# Mutating a minibinder against a phage head closure protein

The target was a phage head closure protein, or possibly one domain of it. Its binding site combined strands bearing basic and aromatic side chains, adjoining loops and a pair of helical leucines.

Target sequence: MNIGKMNSRIKIEVRTYAIVSGKKVYEPWEEYYNTWCEVLDLIGQEKYDAYNSKLENSLKFKCRLCLLLKNLAKDIRLKTIGKEYRIMFNEMFYNIVFIDTLGNSKTEIMFQAIAVG

Starting 79-residue minibinder: SIRALIRRLERMLAALNEGDFRKLNQEYDDAAHEVEQEGDEDTEENIEILEEANEESADPEAGRDFIREQIAEARAQLQ

Modelled complex:
Amino acid sequence: MNIGKMNSRIKIEVRTYAIVSGKKVYEPWEEYYNTWCEVLDLIGQEKYDAYNSKLENSLKFKCRLCLLLKNLAKDIRLKTIGKEYRIMFNEMFYNIVFIDTLGNSKTEIMFQAIAVG
Amino acid sequence: SIRALIRRLERMLAALNEGDFRKLNQEYDDAAHEVEQEGDEDTEENIEILEEANEESADPEAGRDFIREQIAEARAQLQ
């Protein structure tokens, strides 16, 4: 890990929902975890691939792995019903579209997320 | 330093004793960040200890046992 690169702060939020008469009914967003990360823009070939898949406004967030992030990753990987996560960075919200385990790293995890407003 | 590692482990232990899982992970993240910023020769070793303390705390009793053991070992090295 490069010491000088995890200097951005993000907030991760979670909300729950229930299915009522075929519709999602959401509870308010709540703070899940705040952490340091390295924010990486898509560059070169990554931008081209994202453009072709319509994920042009994506960022990568590389974070130190911890139990809370392992639990979040498990929820997303298992498609746990009734929960949604989002990242807030620089007053913008991002939905997580991909989790890169970095070769099953024990120390780091990376989220690719797309801006939603 | 060994004393800094003890203080960092003590903060994680306190969070576990309070039953505050978010605080535990925040103390780990803060401690690891500080160790990396300091960049001392023992950085990698200290990060590994802190990471294992966080991982073992998936079972709070196991986490407390591990952290207490590491604190005791670190204190013995100060003798």
């Amino acid at each position: 890990m490069n010491i000088g690169k995890m200097n951005s702060r993000i907030k991760i939020e979670v909300r729950t929902y229930a299915i009522v008469s075929g519709k999602k009914v959401y509870e308010p967003w709540e703070e899940y975890y705040n952490t340091w990360c390295e924010v990486l823009d898509l560059i070169g070939q990554e931008k081209y691939d994202a453009y072709n898949s319509k994920l042009e406004n994506s960022l990568k967030f590389k974070c130190r792995l911890c139990l809370l992030l392992k639990n979040l990753a498990k929820d997303i990987r298992l498609k746990t019903i009734g929960k949604e996560y989002r990242i807030m960075f620089n007053e913008m919200f991002y939905n997580i579209v991909f989790i890169d385990t970095l070769g099953n790293s024990k120390t780091e995890i990376m989220f690719q997320a797309i801006a939603v407003g | 330093s060994i004393r800094a590692l003890i203080r960092r482990l003590e903060r994680m232990l306190a969070a576990l004793n309070e039953g505050d899982f978010r605080k535990l992970n925040q103390e780990y993240d803060d401690a690891a960040h500080e160790v990396e910023q300091e960049g001392d020769e023992d950085t990698e070793e200290n990060i590994e200890i802190l990471e294992e303390a966080n991982e073992e705390s998936a079972d709070p009793e196991a986490g407390r046992d591990f952290i207490r053991e590491q604190i005791a070992e670190a204190r013995a090295q100060l003798q």

The binder's second helix made most of the initial contacts, placing F21 and N25 by target L67 and L68, and D29 by target R9 and R64. All structures and binding effects described here were predicted by computer, not measured at the bench. Each candidate was made from, and compared with, the best design so far, called the working design.

## D30→E and E55→Q

Predicted affinity was higher with D30→E and E55→Q, and both were carried forward. Position 30 lost a marginal contact with target W36, while Q55 still grazed target L67 and K70 and now reached K106. These faint contacts did not explain the gain.

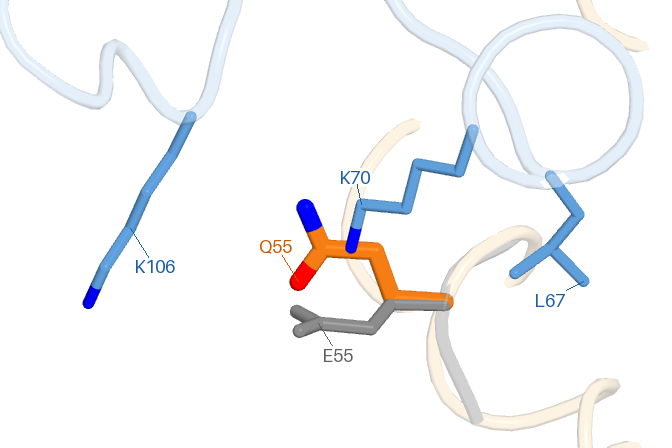
E55→Q beside target L67, K70 and K106, with the old side chain gray, the new one orange and target residues blue. These views use one predicted model apiece and draw its polar contacts as dashes; the text follows the consensus of the predictions, so the two can differ.

## E36→F and N54→Y

The candidate carrying E36→F and N54→Y was far inferior by the score. Binder E36 had formed a salt bridge with target R64, and N54 a hydrogen bond to the target's L67 backbone. Bulky rings probably suited these polar roles poorly, but no reliable binding arrangement emerged.

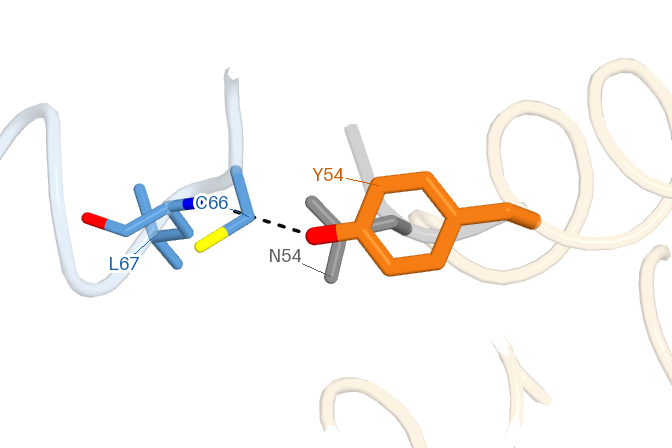
N54→Y with target C66 and L67.

## F21→V and N54→M

Together, F21→V and N54→M lowered predicted affinity. Valine still touched target L67 and L68, whereas methionine kept only target C66 and lost the bond to the L67 backbone. Either the smaller hydrophobic group or the missing amide could have been responsible.

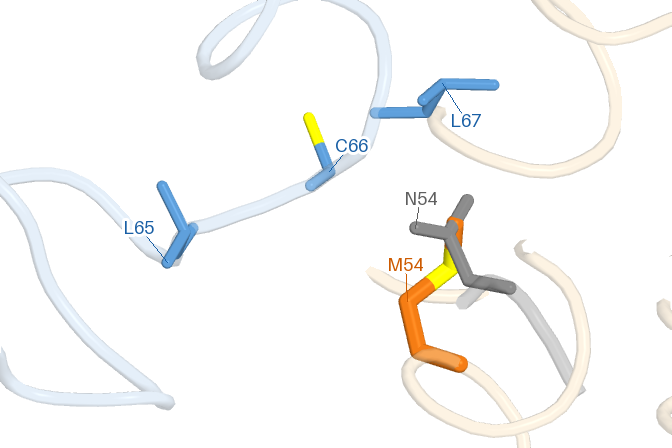
N54→M beside target L65, C66 and L67.

## Q37→R and S57→D

With Q37→R and S57→D, predicted affinity was much lower. Binder Q37 had only brushed target I3 and N7, and S57 target L67; neither replacement held a contact. Elsewhere, binder N25 lost its bond to the L67 backbone, suggesting an indirect disturbance.

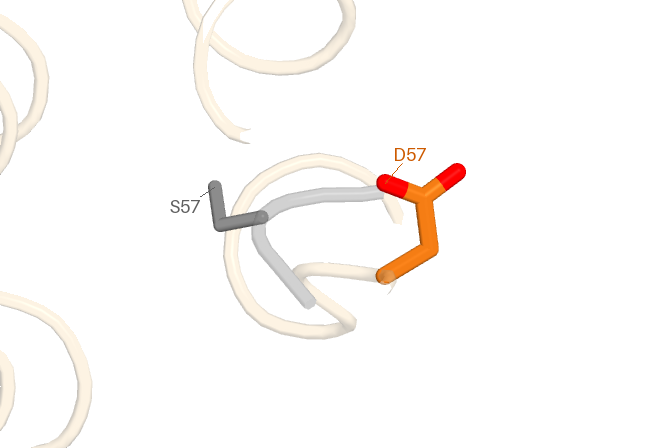
S57→D, with the old binder laid onto the new pose and no target residue near enough to draw.

## Q26→P and D29→L

The pair Q26→P and D29→L proved far inferior by the score, and its placement was uncertain. Binder Q26 had bonded to the target's N34 backbone, and D29 to target R9 and T35. Proline tends to disrupt helices and leucine cannot form a salt bridge, so both were plausible causes.

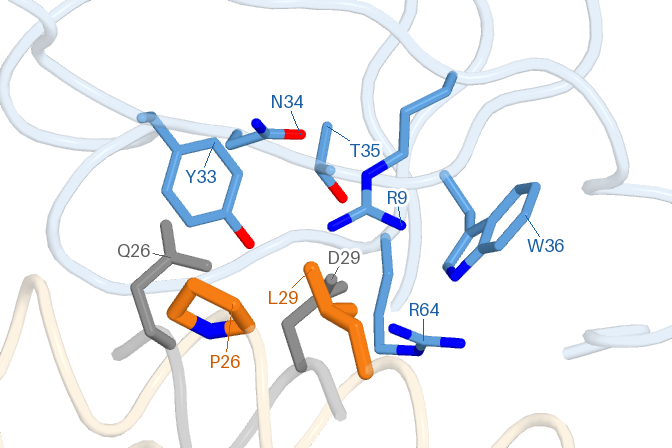
D29→L and Q26→P with target R9, Y33, N34, T35, W36 and R64.

## F21→L

F21→L gave higher predicted affinity and entered the working design. Like phenylalanine, leucine rested against target L67 and L68. Some contacts elsewhere lapsed, but binder D29 and E30 gained hydrogen bonds to target W36, and H33 to target M6. The smaller side chain may have let the helix settle differently.

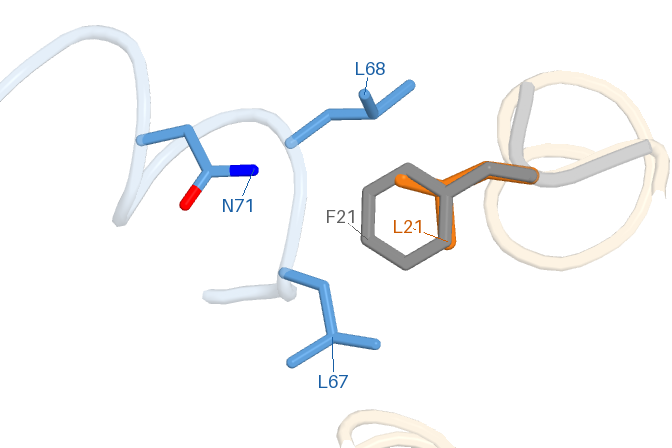
F21→L near target L67, L68 and N71.

## D29→N and N54→V

Predicted affinity fell sharply with D29→N and N54→V, and the complex could not be modelled with confidence. The first mutation removed the charge that had paired with target R9 and R64; the second removed the amide bonded to the target's L67 backbone.

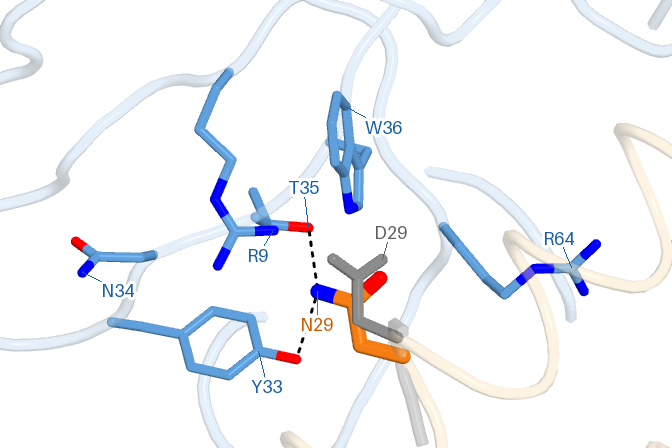
D29→N among target R9, Y33, N34, T35, W36 and R64.

## N54→V

On its own, N54→V was far inferior by the score. Valine stayed against target C66 but could not bond to the L67 backbone, and binder N25 lost its bonds to target Y33 and L68. The asparagine therefore seemed to help seat the neighbouring helix too.

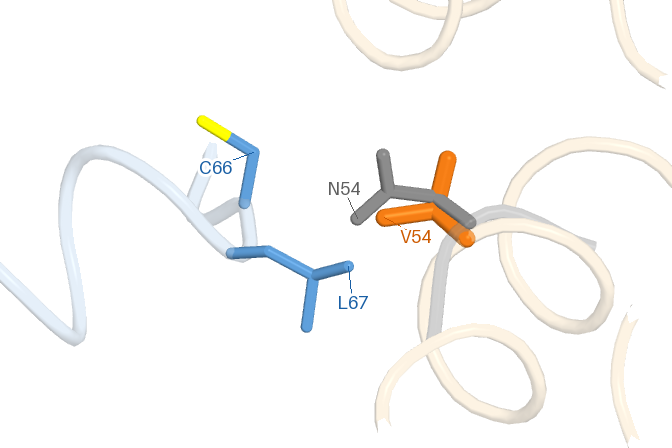
N54→V with target C66 and L67.

## Q55→V

Q55→V left predicted affinity much lower. The glutamine had by now acquired a hydrogen bond to the target's K106 backbone, whereas valine made no lasting contact. Reaching that loop probably required a longer, polar side chain.

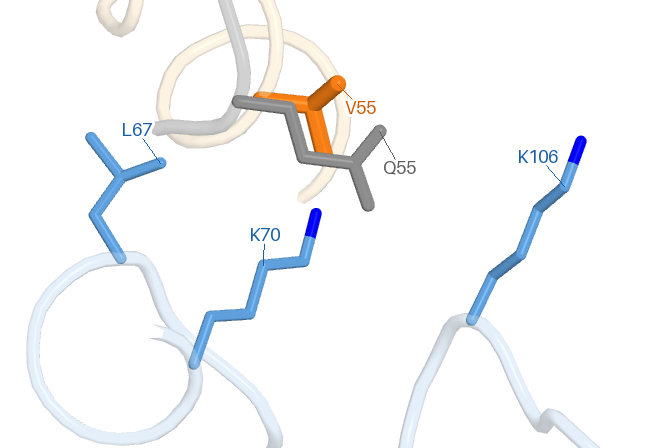
Q55→V near target L67, K70 and K106.

## L21→R and Y28→F

The combination of L21→R and Y28→F was inferior by the score. Arginine kept target L67 but lost L68, and phenylalanine kept target R64 but lost C66. A charge beside two leucines was a likely liability, although the mutations were not separated.

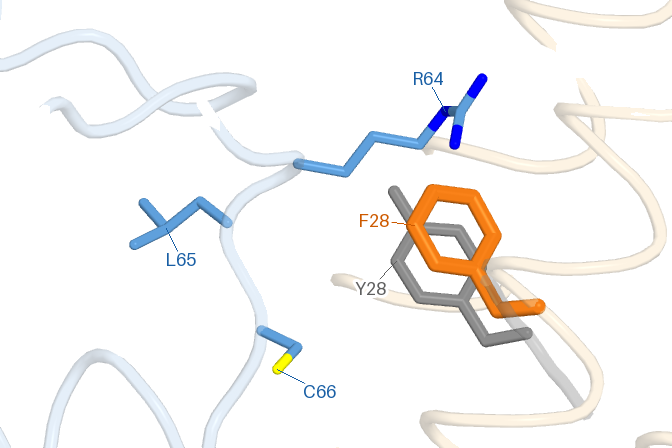
Y28→F beside target R64, L65 and C66.

## E30→Q and S57→T

The candidate with E30→Q and S57→T was superior by the score and became the working design. Glutamine preserved the hydrogen bond to target W36, while threonine lost serine's faint contact with target L67. Binder Q37 and N54 gained bonds to the target backbone at G4 and L65, respectively, and binder E51 met target T107, though some contacts with C66 and L67 disappeared. Neither mutation could be credited alone.

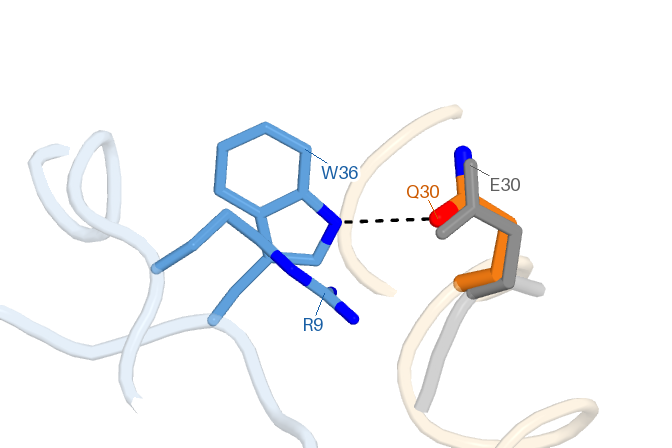
E30→Q with target R9 and W36.

## N25→V and Q30→V

Much lower predicted affinity followed N25→V and Q30→V. Binder V25 still lay against target Y33, C66 and L68, but the hydrogen bonds at that position vanished, as did the one from position 30 to target W36. Nonpolar contact apparently could not replace them all.

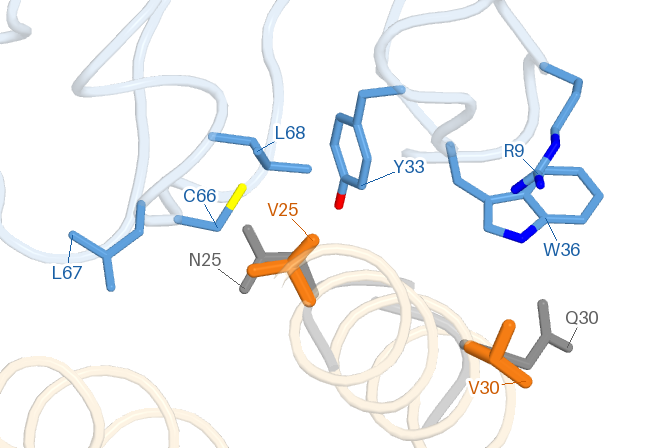
N25→V and Q30→V with target R9, Y33, W36, C66, L67 and L68.

## L21→S and Y28→F

L21→S with Y28→F was far inferior by the score. Serine scarcely reached target L67 and L68, while phenylalanine retained tyrosine's contact with target R64. This pointed to lost hydrophobic contact at position 21, without proving it.

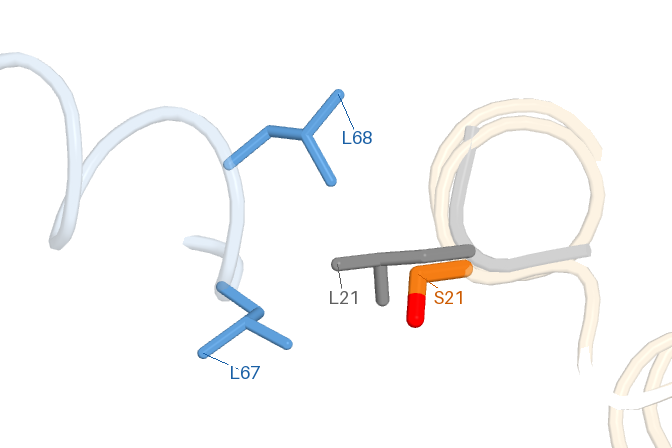
L21→S beside target L67 and L68.

## N25→D

Predicted affinity was lower with N25→D. Aspartate kept asparagine's contacts and even added a bond to the target's L67 backbone, but binder L21 lost target L68, and Q37 lost target G4. Burying a charge among largely nonpolar neighbours may have outweighed the extra bond.

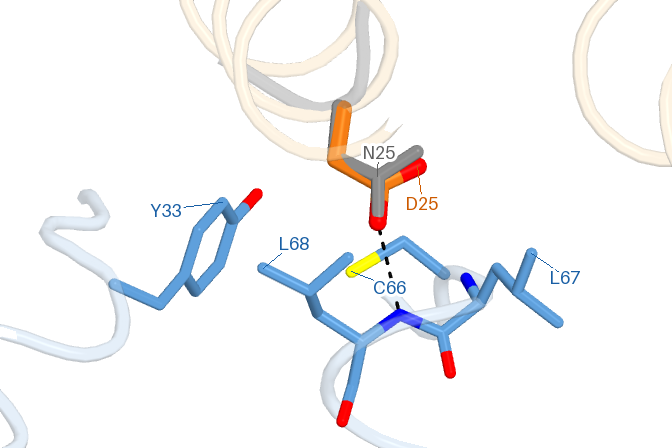
N25→D among target Y33, C66, L67 and L68.

## Q30→I and E36→M

Q30→I and E36→M left predicted affinity essentially unchanged and were not retained. The bond to target W36 and the salt bridge from position 36 to target R64 disappeared, while methionine met target I3. Either that contact compensated or the lost interactions contributed little.

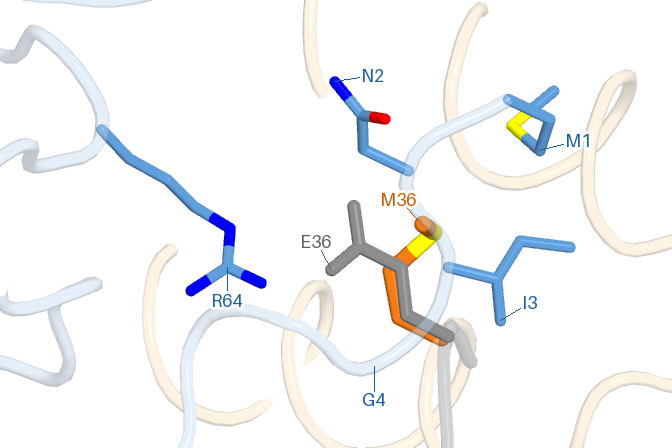
E36→M near target M1, N2, I3, G4 and R64.

## D29→G and E36→A

By the score, D29→G with E36→A was inferior. Glycine gave up aspartate's polar network with target R9, T35, W36 and R64, and alanine traded a salt bridge for contact with target I3. Leaving R64 without either acidic partner probably contributed.

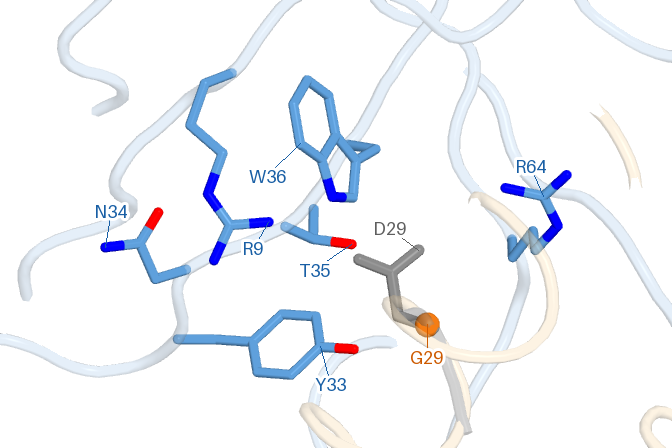
D29→G with target R9, Y33, N34, T35, W36 and R64.

## L21→F and H33→R

Combining L21→F and H33→R gave far lower predicted affinity and no dependable pose. Histidine had bonded to the target's M6 backbone and leaned on W36, where a longer arginine may have fitted poorly. The return to phenylalanine, previously less favored than leucine, could also have mattered.

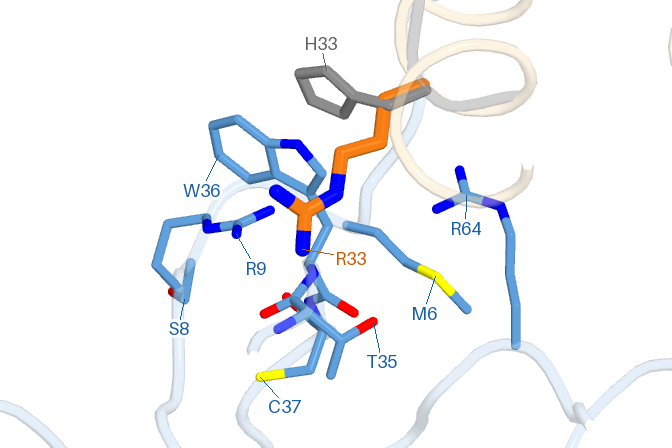
H33→R laid onto the earlier design's pose, with target M6, S8, R9, T35, W36, C37 and R64.

## R22→F

R22→F was about level by the score, so the working design stood. The ring exchanged a bond to the target's E31 backbone for contact with target E31, Y32 and Y33, while keeping L68. Binder Q26 gained bonds to target R9 and N34, with no net benefit.

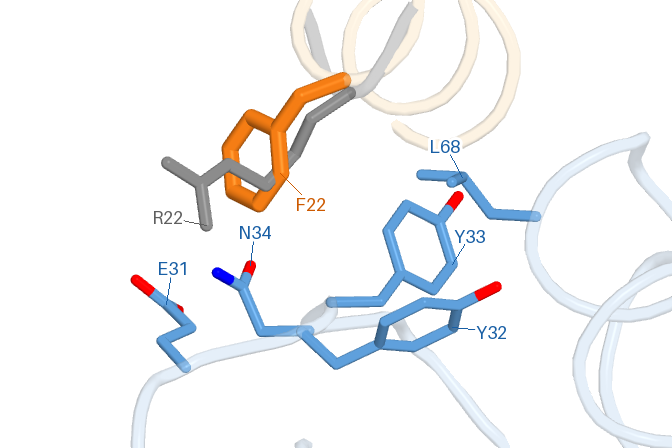
R22→F beside target E31, Y32, Y33, N34 and L68.

## The final design and what the target favored

The best design carried F21→L, D30→Q (by way of E30), E55→Q and S57→T. Its interface was confidently modelled, and its predicted affinity was much higher than at the start.

Final sequence: SIRALIRRLERMLAALNEGDLRKLNQEYDQAAHEVEQEGDEDTEENIEILEEANQETADPEAGRDFIREQIAEARAQLQ

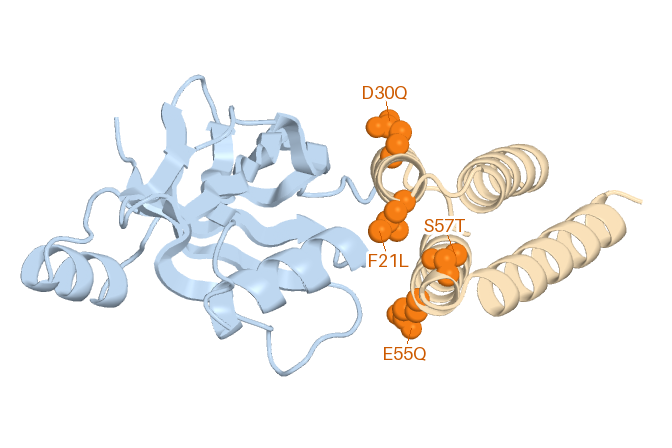
The final complex, with the target pale blue, the binder pale orange and side chains differing from the start as orange spheres.

The predictions favored a second helix with leucine at 21 against target L67 and L68, a neutral amide at 25 bonding to the adjacent target backbone, and aspartate at 29 engaging target R9 and R64. Support for that aspartate, and for histidine at 33, came only from contacts and paired mutations. On the third helix, they favored asparagine at 54 and glutamine at 55, amides able to bond to the target backbone.

Binder positions 22, 30 and 36 tolerated some hydrophobic replacements. The changes to avoid, according to the predictions, were small or charged residues at 21, an acid at 25, loss of the acid at 29, proline within the second helix, and nonpolar substitutes for the amides at 25, 54 and 55.